A binder to this site on the spore protease YyaC has to meet long, charged side chains alongside nonpolar patches and exposed backbone, spread over a helix and the neighbouring loops and strands. Covering such a surface displaces water, whose hydrogen bonds need replacing. All structures and outcomes here are computed rather than measured, with a model's score for the interface serving as a prediction of binding.

Target sequence: MVARSGDCRNGGRPVKTRKEIDALSRKLDGLLPVDLSNVAFLCIGTDRSTGDSLGPLVGRYLKRRGIPRVFGTLQDPCHAQNLQEHLDSLQGKFVLAIDSCLGRSTSVGRIDIGEGPLQPGAGVGKELSEAGDAHIKGIVNVGGFMEYFVLQNTRLALVDDMATAIGRAICGVFRRQSQSAMAEAAVGLEGR

Starting nanobody: QVQLVESGGGLVRPGGSLRLSCAASGSISDFLFVGWYRQAPGKQRELVARITARGRTNYADSVKGRFTISRDNAKNAVYLQMNSLKPEDTAVYYCNALSNSGDAIEYWGQGTQVTVSS

Modelled complex:
Amino acid sequence: MVARSGDCRNGGRPVKTRKEIDALSRKLDGLLPVDLSNVAFLCIGTDRSTGDSLGPLVGRYLKRRGIPRVFGTLQDPCHAQNLQEHLDSLQGKFVLAIDSCLGRSTSVGRIDIGEGPLQPGAGVGKELSEAGDAHIKGIVNVGGFMEYFVLQNTRLALVDDMATAIGRAICGVFRRQSQSAMAEAAVGLEGR
Amino acid sequence: QVQLVESGGGLVRPGGSLRLSCAASGSISDFLFVGWYRQAPGKQRELVARITARGRTNYADSVKGRFTISRDNAKNAVYLQMNSLKPEDTAVYYCNALSNSGDAIEYWGQGTQVTVSS
Repeated sequence: MVARSGDCRNGGRPVKTRKEIDALSRKLDGLLPVDLSNVAFLCIGTDRSTGDSLGPLVGRYLKRRGIPRVFGTLQDPCHAQNLQEHLDSLQGKFVLAIDSCLGRSTSVGRIDIGEGPLQPGAGVGKELSEAGDAHIKGIVNVGGFMEYFVLQNTRLALVDDMATAIGRAICGVFRRQSQSAMAEAAVGLEGR
Repeated sequence: QVQLVESGGGLVRPGGSLRLSCAASGSISDFLFVGWYRQAPGKQRELVARITARGRTNYADSVKGRFTISRDNAKNAVYLQMNSLKPEDTAVYYCNALSNSGDAIEYWGQGTQVTVSS
């Protein structure tokens, strides 16, 4: 009983557990270049609907944590009309594109990470299928019918929980790189 | 349960070459990536090279230009060609793979010893 009371103070179950976030981070470790200095994060979407806000929420999370080369936030969104300009400015970088999509009801809340650019029909327009060397898609609601309306009526709490999970997974990649550098320094001091 | 089995390790003189092989019991097309780590005595395990399902490669700075990772889907194997070997390359080399499933299950081989010595 007491343990359940303590858990109830969270206002509900977190969308992603530590184990699930670690799995996302392991996938990112494998897909991103070892040298993170050449990686850019392209967070696609706007706050004009809750379902389209995943990218901007990730972008805000990452910038608040000091992650470099983050494009697309709530205040300065990356969307269909300026996407190509961002892509042109990122020539030579490894681009991780991050966007929401609609999918099957059983997949709502799922975060998919893969190689290659965003696929056509990912909820923000067909031109986005050519964005990125790798991608993260968050399935924010059910697709196939009245999709603009569905995006507007998507639960912000779900999108925010997904954005937090993605942000934590990305920060985990940078943290492990920093920990490796510190471990190498410590070994060098030991050998002195 | 997927199993990874390394082979091709051994003793070689500085400047020599070895080719490591990693054979998988499951399809390597089902992994997000397959790679090689190494661990020298008294050191932490470190990434050497990694190859994704689409063939994109990543290398540690210490091996760039000397080592080449490749995959052969028909033989269901991943290879590490190690050229211009140096004594500091001496280590146990481990094959590593990550499943493309939502659980992102990590698999490790038993390791194969590489010794670079006069």

Numbering is sequential along each chain, not by an antibody scheme. Substitutions are always in the binder, and each variant is built on and compared with the incumbent, the best design so far.

Initially, binder L32 and F33 in CDR1 rest on the target helix at K27, G30 and L31. CDR2 reaches target D29, L31, V34, F94 and E115, while CDR3 meets target A23, R26 and K27.

## Variant 1

L32W+L98E is far inferior by the score, and cannot be placed reliably on the target. Both leucines lay against target K27, with L32 in CDR1 also touching target L31 and L98 in CDR3 touching target R26. Added bulk or a partly buried carboxylate could each disrupt this fit.

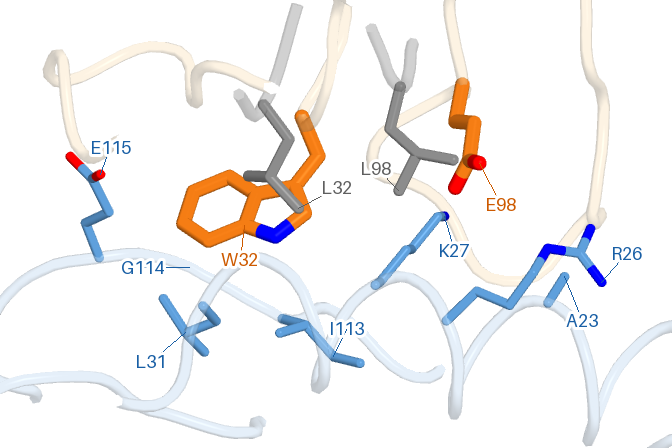
L32W+L98E near target R26, K27 and L31, with old side chains gray, new ones orange and target residues blue. Dashes in these pictures mark polar contacts in a single prediction; only those that persist from model to model count as bonds in the text.

## Variant 2

S99T+S101T is superior by the score and becomes the incumbent. Both CDR3 positions keep their contacts with target K27, marginal at 99 and a backbone hydrogen bond at 101. Binder N100 gains hydrogen bonds to target K27 and the I113 backbone, while binder D103 loses its bond to target R26. The branched threonines may favor a different loop shape.

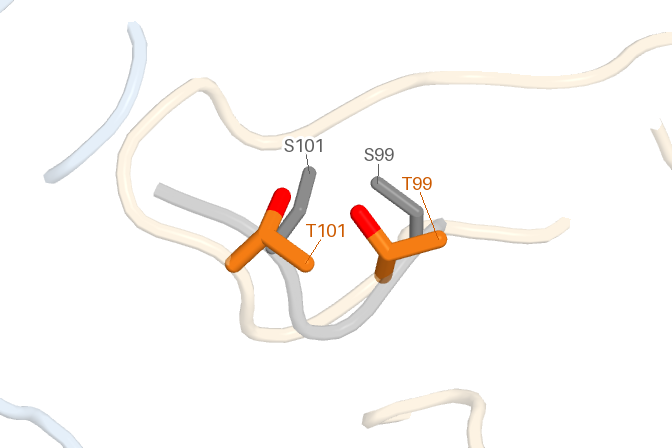
S99T+S101T, with no target residue near enough to draw.

## Variant 3

R50Y+E106W scores far below the incumbent, leaving the pose uncertain. R50 in CDR2 hydrogen-bonded to the target D29 backbone and covered G30, a reach tyrosine may not reproduce. Tryptophan also replaces a CDR3 acid at the edge of target R26.

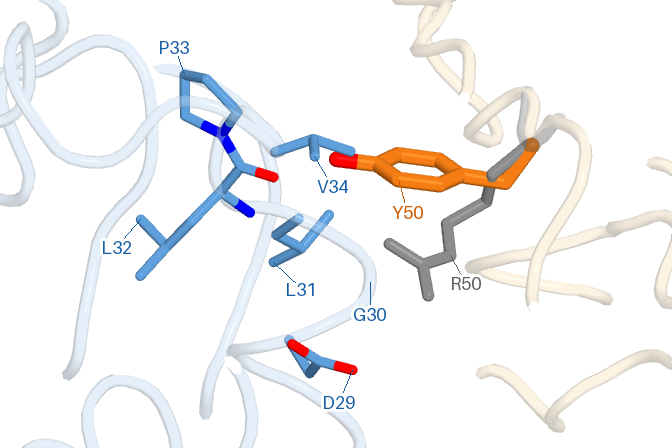
R50Y overlaid on the earlier pose, near target D29 and G30.

## Variant 4

F33L+T99Y is also far inferior, with no dependable placement. The F33 ring lay over target G30, where the absence of a side chain suits a flat partner. Leucine may cover it poorly, or tyrosine may crowd a position that only grazed target K27.

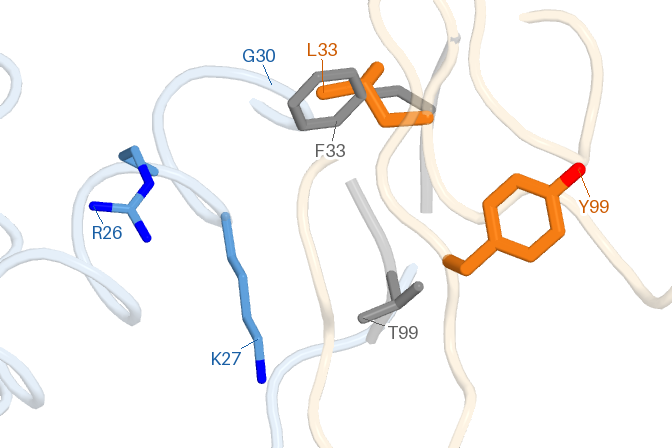
F33L+T99Y overlaid on the earlier pose, near target R26, K27 and G30.

## Variant 5

With R56E+T101F, the score is far inferior and the pose unresolved. R56 in CDR2 hydrogen-bonded to the target L31 backbone and leaned on F94. Glutamate cannot donate to a backbone carbonyl, and phenylalanine adds bulk beside target K27.

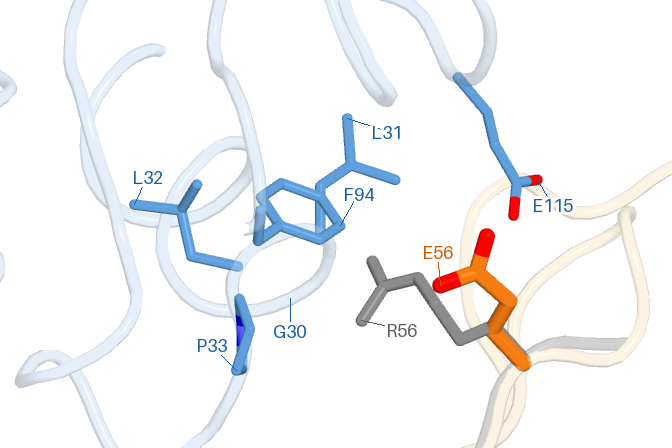
R56E overlaid on the earlier pose, near target L31, F94 and E115.

## Variant 6

F33W+T101Q is inferior by the score. Tryptophan still covers target G30 and adds contact with R26, including a hydrogen bond to its backbone. However, Q101 loses the bond to target K27, and binder A104 leaves target A23, so the CDR3 losses may outweigh the gain.

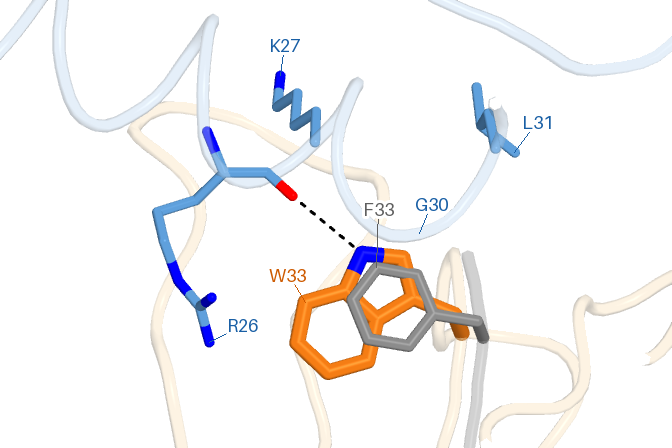
F33W beside target R26, K27 and G30.

## Variant 7

L98V+D103E proves superior and takes over as incumbent. The shorter valine withdraws from target R26 and K27. E103, whose predecessor only brushed target A23, hydrogen-bonds through its backbone to target R26, and binder E106 settles against that arginine. Binder N100 loses its hydrogen bonds, suggesting that CDR3 shifts toward R26.

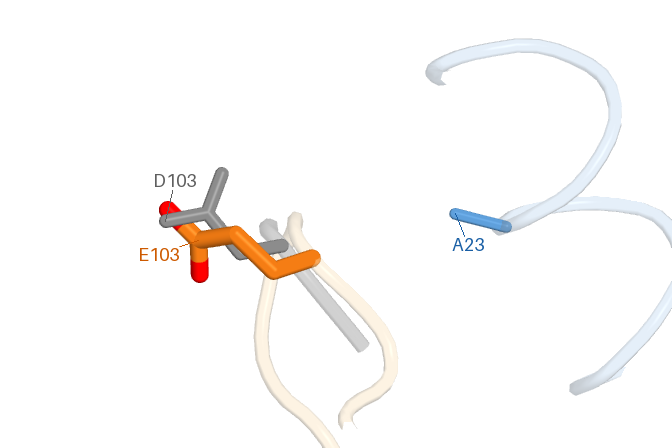
D103E beside target A23.

## Variant 8

R54L+T101G is inferior to the new incumbent. Both positions keep their backbone bonds, 54 to target E115 and 101 to target K27, but leucine removes a positive charge beside E115. Binder E103 and A104 lose their backbone bonds to target R26, while V98 gains contact and E106 a salt bridge there. Glycine may loosen the loop.

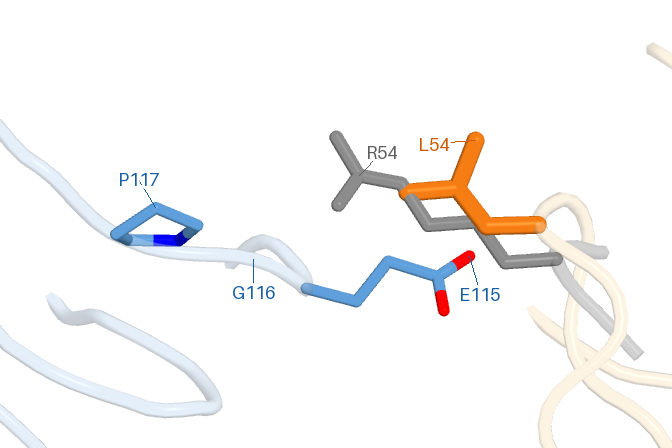
R54L beside target E115, G116 and P117.

## Variant 9

By the score, N100K+T101L is far inferior. The backbone bond to target K27 passes from position 101 to binder K100 and G102. Binder N96 and E106 gain polar contacts with target R26, but E103 and A104 again lose theirs. The new bonds seem a poor exchange, and lysine adds charge near an already positive patch.

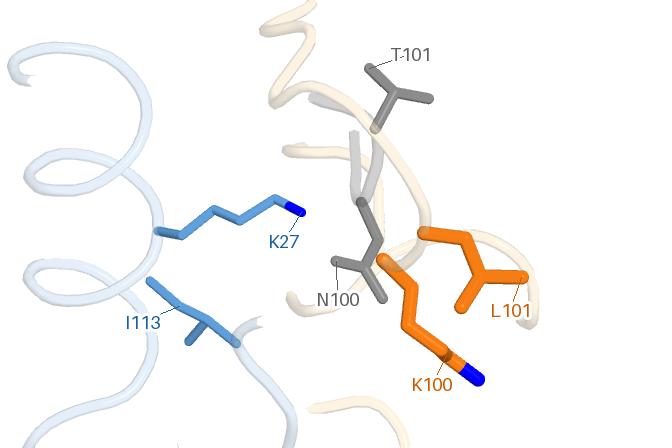
N100K+T101L near target K27 and I113.

## Variant 10

L32V+E103Q is far inferior and yields no trustworthy pose. Valine may be too short to span target K27 and L31 as leucine did. Glutamine could in principle keep the backbone bond to target R26, but removes a complementary charge.

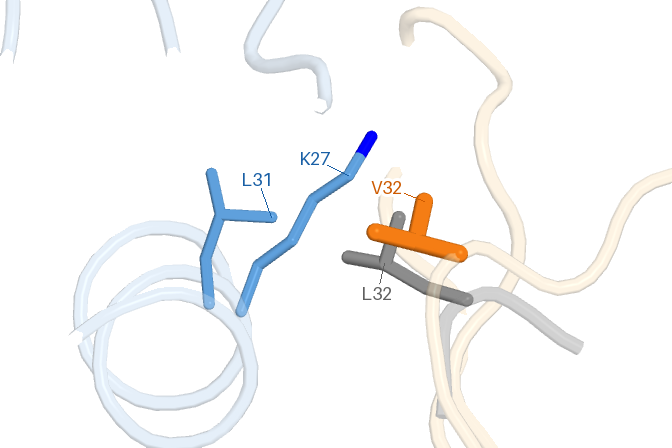
L32V beside target K27 and L31.

## Variant 11

F33W+Y59W scores far below the incumbent. W33 stays over target G30 and hydrogen-bonds to the backbone of R26 and K27, while binder A53 gains a backbone bond to target E115. Position 59 in CDR2 remains peripheral to target V34. These contacts do not explain the decline.

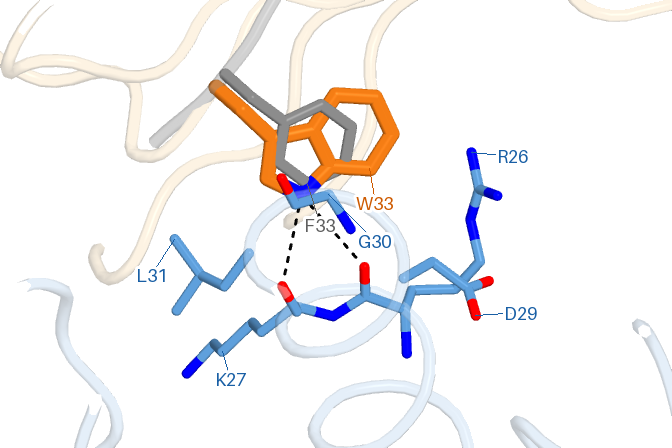
F33W near target R26, K27 and G30.

## Variant 12

R54E+T99Q is far inferior by the score, without a reliable pose. R54 lay against target E115, so the substitution would bring like charges together. Repulsion would fit the milder decline with leucine, although glutamine replacing T99 near target K27 may contribute.

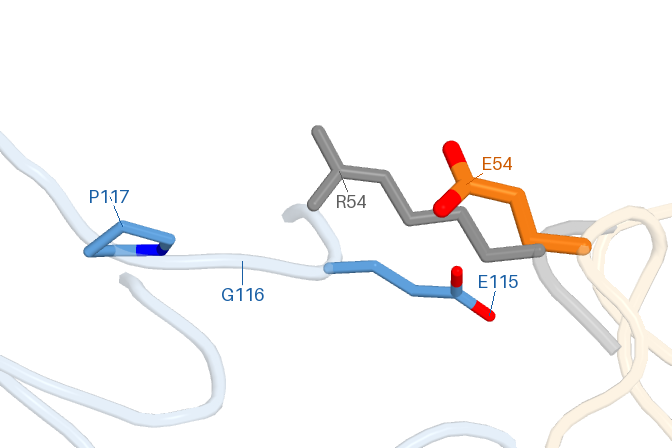
R54E beside target E115, G116 and P117.

## Variant 13

R50P+N100L likewise scores far lower, and its placement is uncertain. Proline cannot supply the arginine's hydrogen bond to the target D29 backbone and may distort the binder's strand. N100 had only slight contact with target K27 and I113.

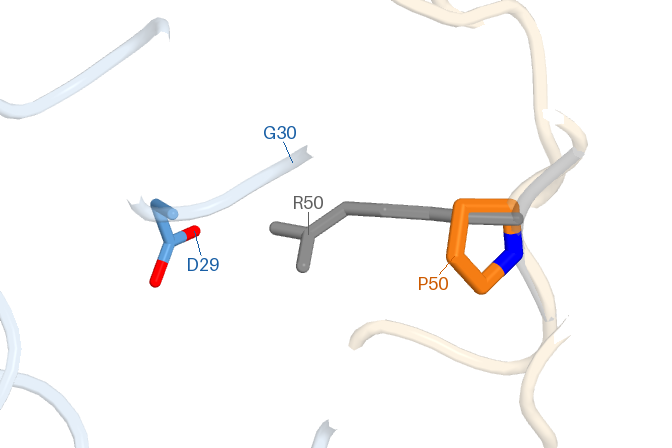
R50P overlaid on the earlier pose, near target D29 and G30.

## Variant 14

For R50E+T101S, the score is far inferior and the pose again unsettled. Glutamate replaces a hydrogen-bond donor with an acid near target D29. Serine at 101 already bonded to target K27 in the starting design, making the loss of R50 the likelier cause.

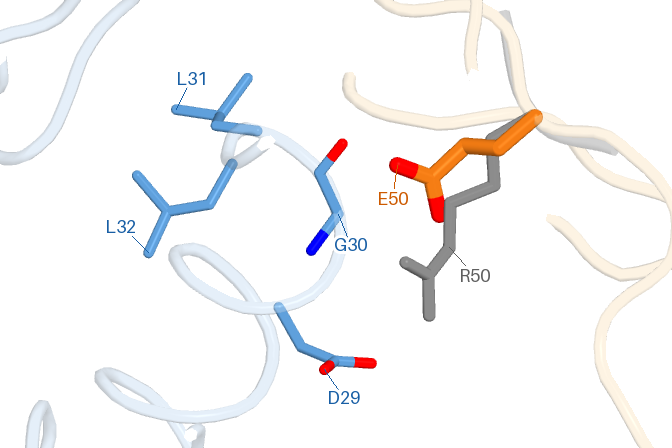
R50E overlaid on the earlier pose, near target D29, G30 and L31.

## Variant 15

R56Y+A104I is far inferior, with no well-defined complex. Tyrosine might meet target F94 yet miss the arginine's bond to the L31 backbone. A104 sat against target A23 and K27 while bonding to R26, where isoleucine may not fit.

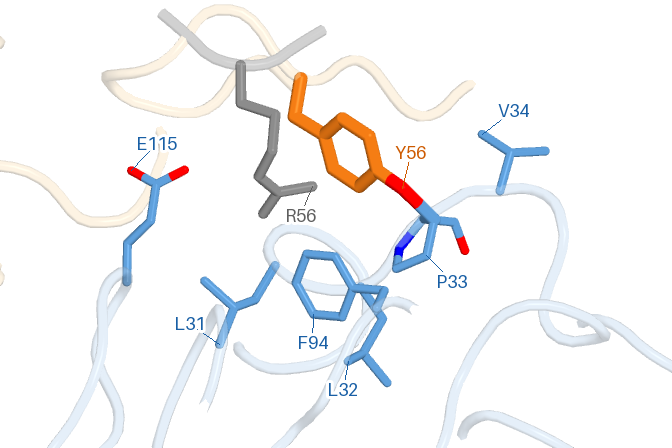
R56Y near target L31, F94 and E115.

## Variant 16

L32I+R54K is inferior by the score. Isoleucine still touches target K27 and L31. Lysine keeps the charge and the contacts with target E115, adding a hydrogen bond to its backbone. The contacts offer no clear reason, though side-chain shape may matter.

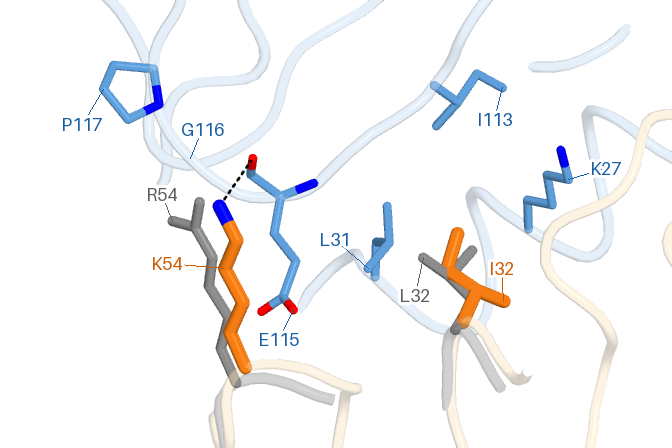
L32I+R54K near target K27, L31 and E115.

## Variant 17

A53R+G102P is superior by the score and replaces the incumbent. Contacts stay marginal, with target E115 at position 53 and target A23 and K27 at 102, so they do not account for the gain. Arginine may add longer-range attraction to E115, and proline may stiffen CDR3.

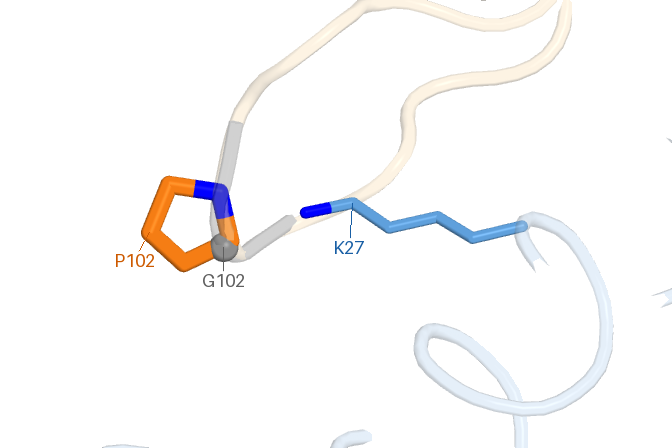
G102P beside target K27.

## Variant 18

V34T+V98L scores below the incumbent. Position 34 in CDR1 makes no lasting contact either way. Restored L98 touches target R26 and K27 again and binder E106 forms a salt bridge to R26, but the E103 and A104 backbone bonds to that arginine disappear. Leucine may displace the loop, though threonine could also unsettle the binder's core.

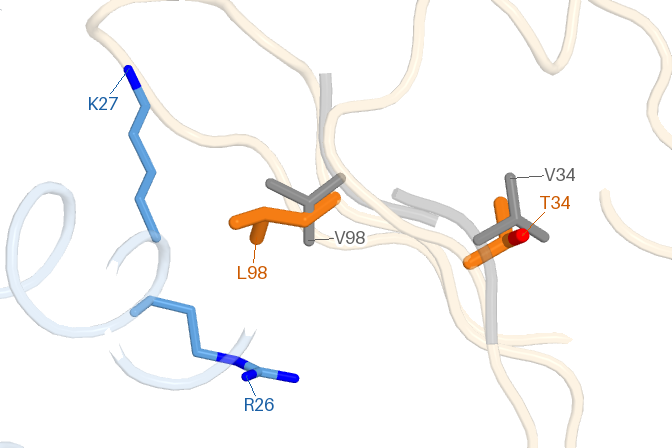
V34T+V98L near target R26 and K27.

## The final design

Variant 17 is the best overall, carrying A53R+L98V+S99T+S101T+G102P+D103E. It is far superior to the start by the score, and its interface is predicted with confidence.

Final sequence: QVQLVESGGGLVRPGGSLRLSCAASGSISDFLFVGWYRQAPGKQRELVARITRRGRTNYADSVKGRFTISRDNAKNAVYLQMNSLKPEDTAVYYCNAVTNTPEAIEYWGQGTQVTVSS

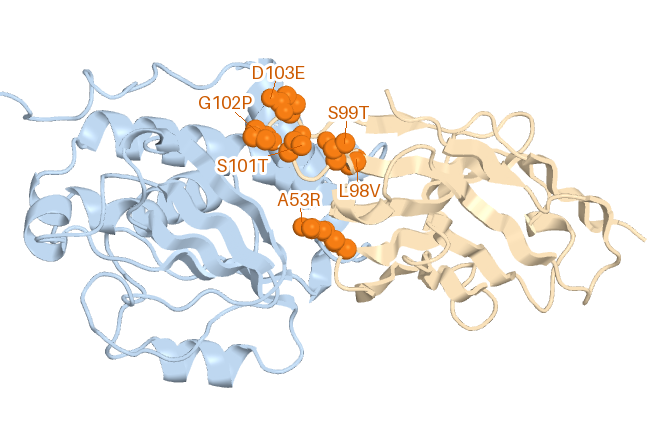
The final complex, with the target pale blue, the binder pale orange and side chains that differ from the start as orange spheres.

## What the predictions favor

Because substitutions come in pairs, individual preferences remain inferences. Along the target helix, the predictions favor binder leucine at 32 against K27 and L31, and phenylalanine at 33 over G30. In CDR2, they favor arginines at 50 and 56 bonding to the target backbone at D29 and L31, with binder T52 and R54 engaging target E115 and R53 nearby.

CDR3 appears to work largely through its backbone, with T101 bonding to target K27, and E103 and A104 to target R26. Compact residues at 98, 99, 101 and 104, proline at 102 and glutamates at 103 and 106 accompany the best score.

The predictions argue against acids in place of the CDR2 arginines, larger aromatics at 32 or 33, and bulky residues at 99, 101 or 104. Extra contacts alone are no guide: every variant that trades the E103 and A104 backbone bonds for an E106 salt bridge to target R26 is inferior.